Engineer: The target is ribosome hibernation promoting factor from Lentisphaera, possibly one domain of it: MDIIVSGKNLQLTEALKDSVESHLSNMRVSYPKLNKAEVVLSHGHGKFKVEIVLHGNKINLDAHAETDDMYKSIADAVDRLDRQLEKKLETFHHNHKGEHLGNIERRHEEEILEDIDDY
The starting binder is a nanobody, numbered sequentially along its chain: QVQLAETGGGLVQPGGARTLSCAASESISSFFIMGWYRQAPGKPRELVAEIDMGGNTYYGDSLKGRFTISRDNAANTVNLQMNNLAPEDTALYYCNAYVEGPRHLKSYWGQGTQVTVSS

A model of the two together, with the target as the first chain:
């Protein structure tokens, strides 16, 4: 998965880039068919906003978060994306409940989206 | 562990100018954001201005054009130039800094310096 991080009215640091990549790398393990994440970090009105657009095979999701801590906003935005992915895969997964969020279920759900069936 | 000390407060006549200065106990060159907030009696604390390590600035909506924030890495200070002061600018002015931790921004505050605009 390609991760593109940019700043809007904000100097990006290596620590911020590393935090974004760390949170999204966990998602990549669970959903290996993700292609690209476009992340915009911005600052204004005394707040720190993160916007993420996530692209994959038949996947186009976005999330945002805005808090008084950029690192919290990163975590919150990624968590919201993860919940959206779980819900989207649960909707397409006809006989399995979304009870297991481990690598096996997430890989299987992504493969169903790709018409690949392997547990 | 980071200590911030404000100077430059005091009594000012309407239409006057004043420069506030904030000195840090550690080098500000690596501080993520430094800025100024103010609080008038009976009102919530509000953002006045912020400047990040890359020189990007943000100003509170009602303060644009009259106030200028700058940083001086050599003097290890962040300064707020206030022009055309009015009684509504009377407040306790606080220096604030955000320093990056491993997975959070850590916030530090000064004790504040009083600016009083009176006829």

Analyst: Every structure and every binding effect discussed here is a computational prediction; no laboratory measurements were used.

Engineer: The first candidate carries three mutations: N56T in CDR2, and E100S and L105H in CDR3. Is it worse at binding the target than the parent sequence?

Analyst: Yes, it is predicted to be worse, so the parent sequence stays. In the parent, N56 rests against the target's N9, E100 hydrogen-bonds to T13 and Y71, and L105 sits against F48, D69 and Y71. In the model, T56 loses its contact, S100 bonds to Q11 instead, and H105 reaches Q11, L16, T13 and M70 while keeping Y71. The whole pose shifts. Swapping a charged and a greasy side chain for smaller or more polar ones may cost more than the new contacts return, but the three mutations can't be separated.

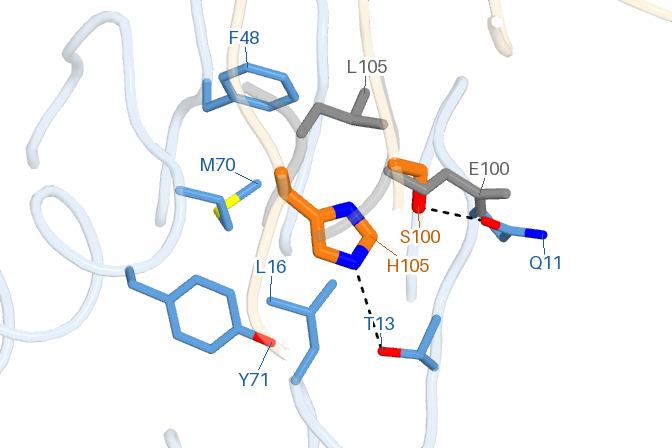
Close-up of L105H and E100S, with the old side chains in gray, the new ones in orange and target residues Q11, T13, L16, F48, M70 and Y71 in blue. Dashes in these pictures mark polar contacts in a single prediction; the description keeps to bonds found in a majority of the models.

Engineer: Next, F32Y alone, in CDR1. What's it likely to do to binding?

Analyst: Likely diminish it, and by a large margin. The parent's F32 nestles among the target's L10, T13, L16 and F48. With tyrosine, the model gives no dependable placement, so the new contacts can't be read. My inference is that the added hydroxyl, being polar, suits this mostly greasy pocket poorly.

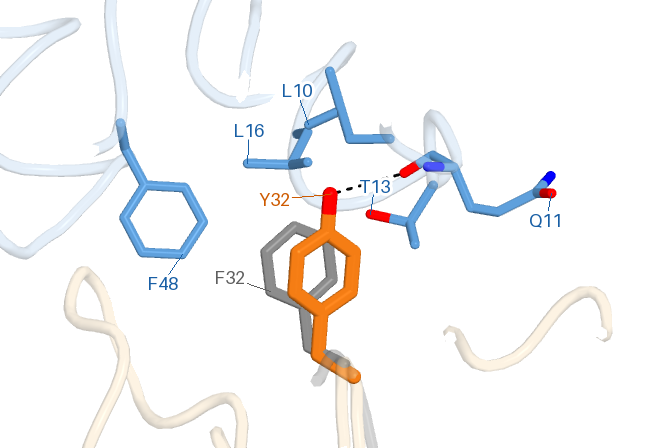
Close-up of F32Y, with target residues L10, Q11, T13, L16 and F48.

Engineer: F32Y comes back with two CDR2 mutations, G54A and T57S. If these were the only differences from the parent sequence, would binding remain the same?

Analyst: No, it is predicted to decrease, though less drastically than with F32Y alone. In the parent, G54 only grazes the target's Q11, while T57 uses its backbone to hydrogen-bond to N9. The candidate's contacts aren't modelled reliably. The polar hydroxyl at 32 may again be a burden; why the drop is smaller, the contacts don't say.

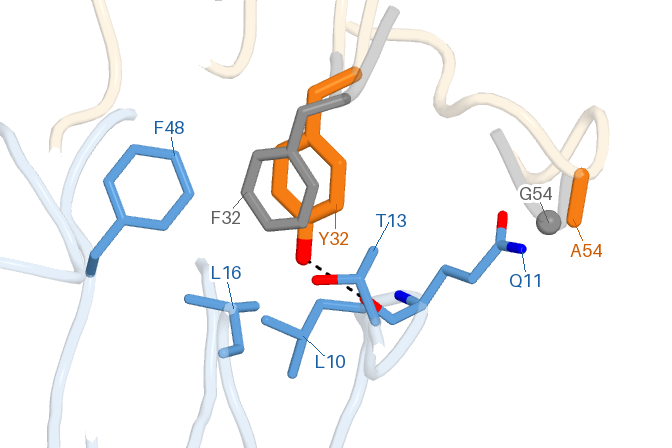
Close-up of F32Y and G54A, with target residues L10, Q11, T13, L16 and F48.

Engineer: Now D52A and Y58L in CDR2, plus Y98L in CDR3. Does this candidate hold on to the target more tightly?

Analyst: Seemingly not; its predicted grip loosens badly. The parent's D52 side chain hydrogen-bonds to the backbone of the target's Q11, Y58 lies against G44 and H45 and bonds to H45, and Y98 sits against F48. The model can't settle where the replacements go. Alanine and leucine can't form side-chain hydrogen bonds, which probably hurts at 52 and 58, but no single mutation can be blamed.

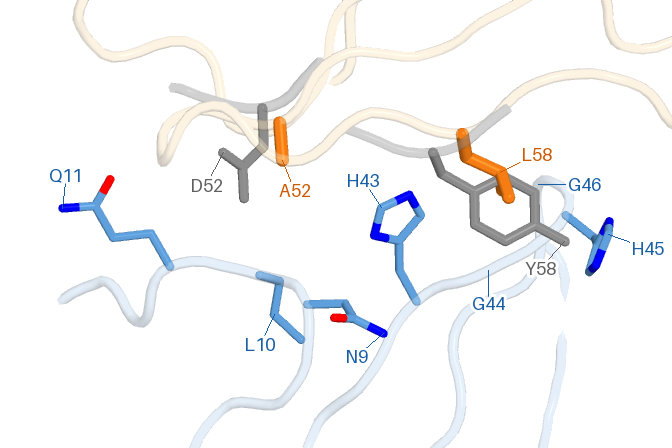
Close-up of Y58L and D52A, with target residues N9, L10, Q11, H43, G44, H45 and G46.

Engineer: I33F, in CDR1, is a single change. Is it an upgrade over the parent sequence for binding?

Analyst: No, it's a predicted downgrade, and a large one. I33 fits against the target's H43 and F48. Phenylalanine is also greasy but bulkier, and its position can't be modelled with confidence. The likeliest reason is size: the space may not admit a ring.

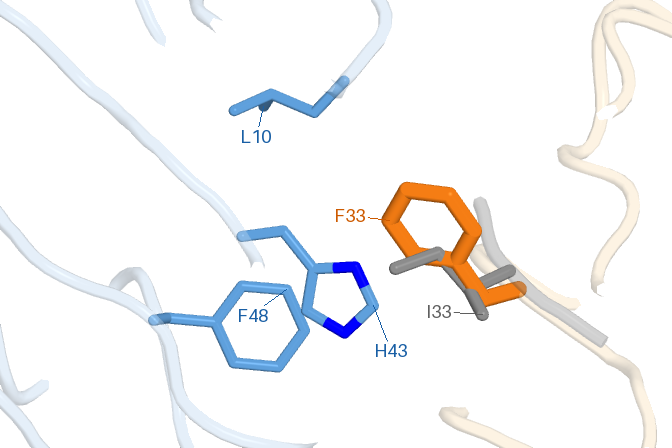
Close-up of I33F, with target residues L10, H43 and F48.

Engineer: The next candidate combines G54Q and N56D in CDR2 with Y98L in CDR3. Is it worse than the parent sequence at binding?

Analyst: Yes, far worse by prediction. The parent's G54 skims Q11, N56 touches N9 and Y98 covers F48, all on the target. None of the new side chains has a trustworthy position. Leucine at 98 gives up an aromatic ring beside F48, a plausible cost, but glutamine's bulk or aspartate's charge could matter as much.

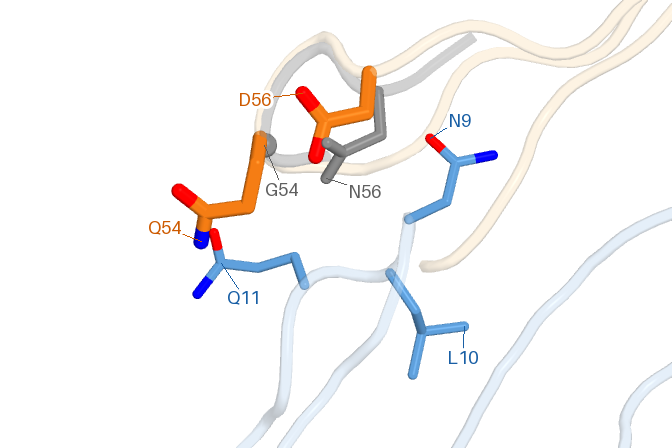
Close-up of N56D and G54Q, laid onto the earlier design's pose, with target residues N9, L10 and Q11.

Engineer: What is D52S, together with Y98F and H104R in CDR3, likely to do to binding?

Analyst: Likely diminish it severely. D52 bonds to the target's Q11 backbone, Y98 meets F48, and H104 lightly touches D69 and Y71. The candidate's own contacts remain unclear. Serine is shorter than aspartate and uncharged, so the link to Q11 may be lost. Arginine's positive charge near D69 might have looked helpful, yet the combination is still predicted to fail.

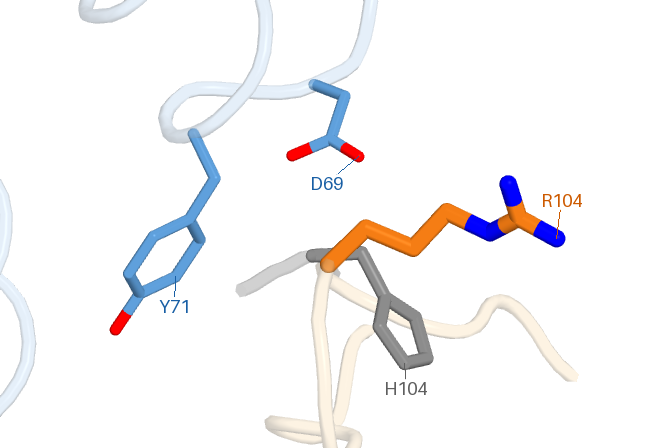
Close-up of H104R, laid onto the earlier design's pose, with target residues D69 and Y71.

Engineer: If R103K, in CDR3, were the only difference from the parent sequence, would binding remain the same?

Analyst: Yes, it is predicted to remain about the same, and the parent sequence is kept. R103 makes only slight contact with the target's S22, H23 and Y71; K103 keeps a faint touch on Y71. Both side chains are positively charged and neither is closely engaged, which probably explains the indifference.

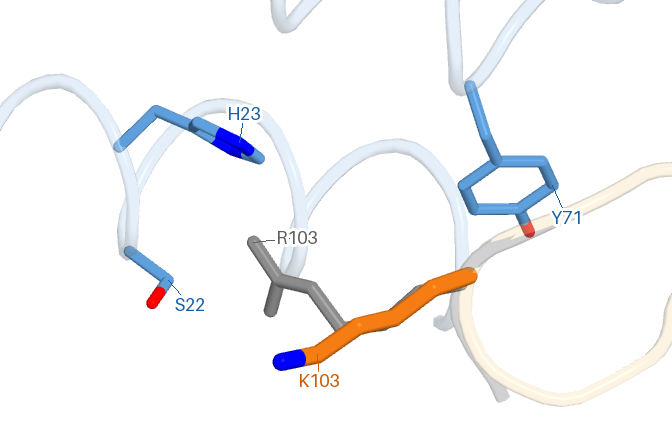
Close-up of R103K, with target residues S22, H23 and Y71.

Engineer: Back to position 33, this time with I33L. Does the candidate hold on to the target more tightly?

Analyst: Seemingly yes, according to the prediction, so L33 is carried forward into a new parent sequence. Leucine meets the same target residues as isoleucine did, H43 and F48, while L105 loses its side-chain contact with D69. Leucine is as greasy as isoleucine and similar in size, which may be why it is tolerated, but the contacts don't explain the gain.

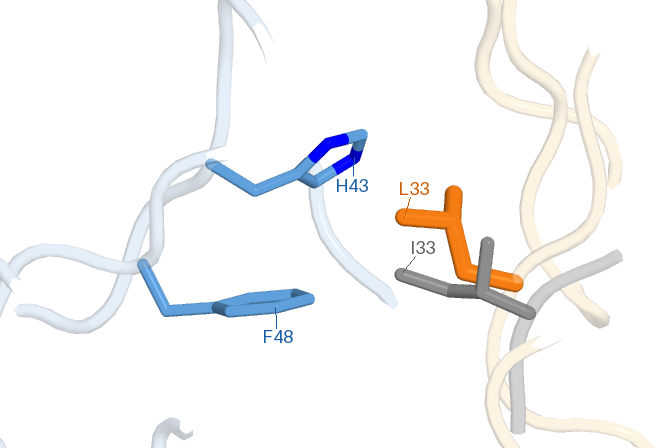
Close-up of I33L, with target residues H43 and F48.

Engineer: On that L33 parent, is H104A an upgrade for binding?

Analyst: No, it's a predicted downgrade. Both the parent's H104 and the new A104 make only glancing contact with the target's D69 and Y71. Alanine lacks the polar ring, which may matter here, though the contacts show no clear loss.

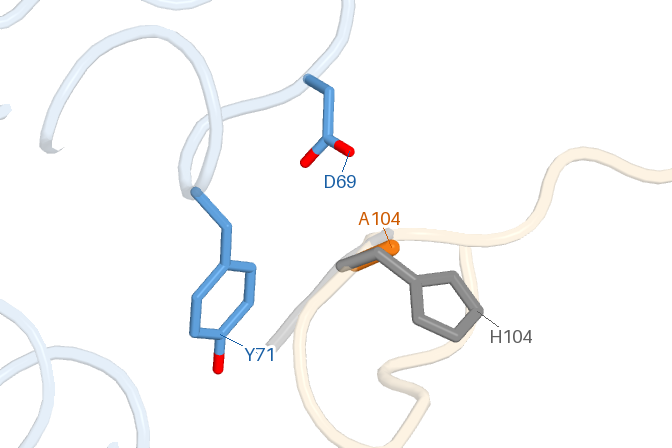
Close-up of H104A, with target residues D69 and Y71.

Engineer: Y58N, in CDR2: is it worse at binding the target than the parent sequence?

Analyst: No, it is predicted to be about equivalent, and it is not carried forward. In the L33 parent, Y58 just grazes the target's H43. Asparagine, small and polar, hydrogen-bonds to N9 and H43, including H43's backbone. Elsewhere, L105 loses contact with M70, which may offset the gain.

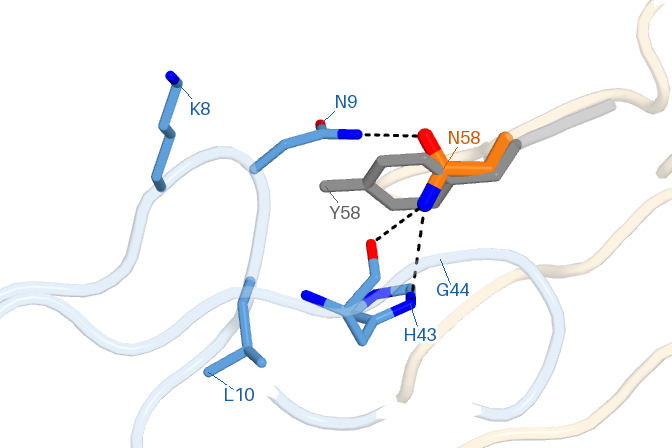
Close-up of Y58N, with target residues K8, N9, L10, H43 and G44.

Engineer: What are Y58D, Y98E and R103S together likely to do to binding?

Analyst: Likely diminish it greatly. The parent's Y58 and R103 have only slight contact, with the target's H43 and Y71 respectively, whereas Y98 sits firmly against F48. The candidate can't be placed reliably. Putting a negative charge beside greasy F48 is a plausible cause, but the trio doesn't isolate it.

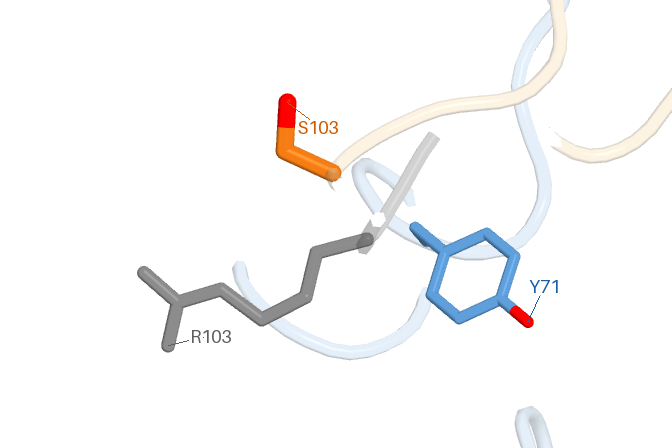
Close-up of R103S, laid onto the earlier design's pose, with target residue Y71.

Engineer: Another trio: Y58S, R103G and S107P, the last two in CDR3. If they were the only differences from the parent sequence, would binding remain the same?

Analyst: No, it is predicted to increase, and all three join L33 in the new parent sequence. S58 lightly touches the target's H43, G44 and H45, where Y58 touched only H43. G103 keeps a faint contact with Y71, and residue 107 meets nothing on the target before or after. Small side chains seem acceptable at 58 and 103, but the contacts don't reveal which mutation helps.

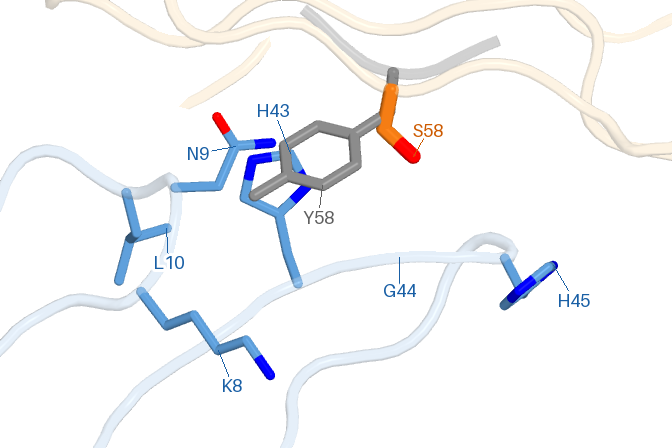
Close-up of Y58S, with target residues K8, N9, L10, H43, G44 and H45.

Engineer: From there, T57P, Y98Q and G103R. Does this candidate hold on to the target more tightly?

Analyst: Seemingly not; its predicted grip loosens a great deal. P57 keeps the backbone hydrogen bond to the target's N9, and R103 lightly touches S22, H23 and Y71. Q98, however, loses Y98's contact with F48. New contacts, D61 bonding to H45 and L105 meeting D69, don't compensate. Replacing an aromatic ring with a polar chain beside F48 is the likeliest reason, though not an isolated one.

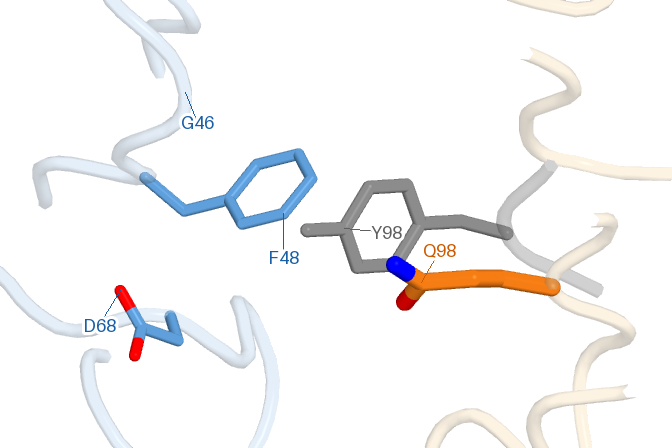
Close-up of Y98Q, with target residues G46, F48 and D68.

Engineer: Is the combination of E50V in CDR2 with G103S and L105K in CDR3 an upgrade over the parent sequence?

Analyst: No, it's a steep predicted downgrade. E50 hydrogen-bonds to the target's H43, G103 hardly meets Y71, and L105 rests against F48, M70 and Y71 while its backbone bonds to D69. The new contacts can't be resolved. Valine can't replace glutamate's hydrogen bond, and lysine brings charge to a largely greasy spot; either could be responsible.

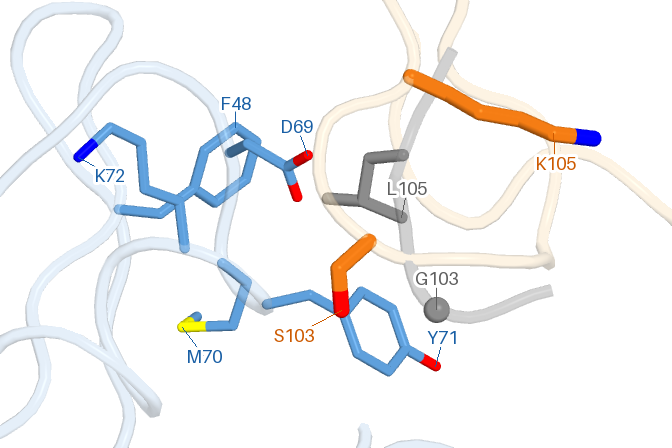
Close-up of L105K and G103S, laid onto the earlier design's pose, with target residues F48, D69, M70, Y71 and K72.

Engineer: H104A returns, now on the parent with L33, S58, G103 and P107. Is it worse at binding the target?

Analyst: Yes, it is again predicted to be worse. As before, histidine and alanine both touch the target's D69 and Y71 only lightly. Losing the polar ring remains a possible reason, but the contacts don't settle it.

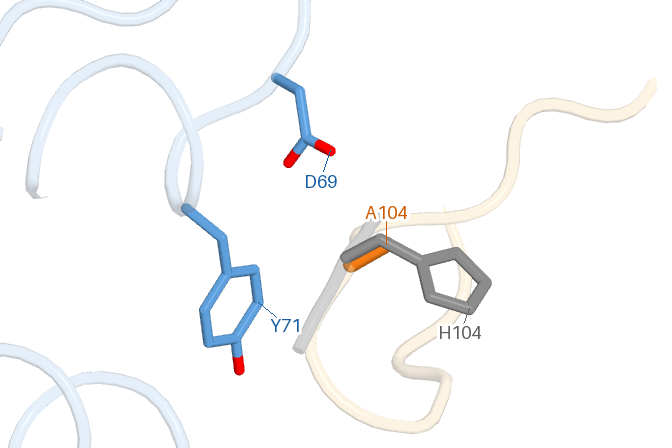
Close-up of H104A, with target residues D69 and Y71.

Engineer: That was the last candidate. Which design is the overall best?

Analyst: The parent sequence with I33L, Y58S, R103G and S107P. It is predicted to bind far better than the start, with moderate confidence in its modelled interface: QVQLAETGGGLVQPGGARTLSCAASESISSFFLMGWYRQAPGKPRELVAEIDMGGNTSYGDSLKGRFTISRDNAANTVNLQMNNLAPEDTALYYCNAYVEGPGHLKPYWGQGTQVTVSS

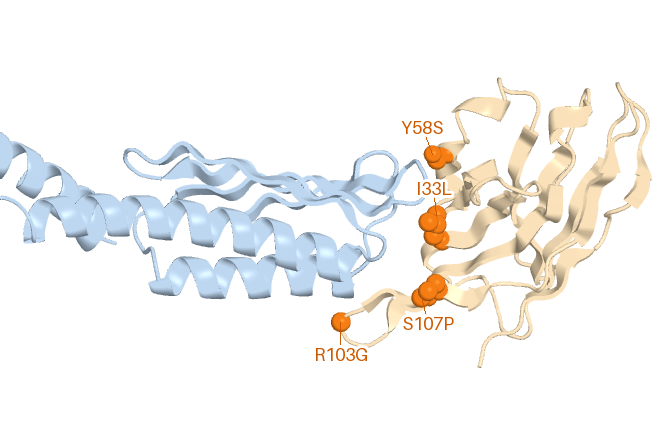
The whole final complex, with the target in pale blue, the binder in pale orange and the side chains that differ from the start as orange spheres.

Engineer: So what does this target want from a binder?

Analyst: The predictions favor a greasy centre around the target's F48. Keep phenylalanine at 32, since the added hydroxyl of tyrosine is disfavored. Use leucine at 33, and avoid phenylalanine there. Keep tyrosine at 98 and leucine at 105: every replacement tried lost out, though always alongside other mutations.

Around that centre, polar partners matter. E50 bonds to H43, D52 to the backbone of Q11, and E100 to T13 and Y71; keep them, with the same caution about combined mutations. N56 touches N9, and its replacements appeared only in losing groups. At 57 the backbone makes the bond, so the side chain's role is unresolved. Keep H104, because alanine is disfavored in two different parents even though the contacts don't show why.

Positions 58 and 103 are more forgiving. Asparagine at 58 and lysine at 103 are predicted to be neutral, while serine and glycine there belong to the improved trio with P107, whose individual credit is unknown. Above all, avoid putting charge or extra polarity against the greasy patch.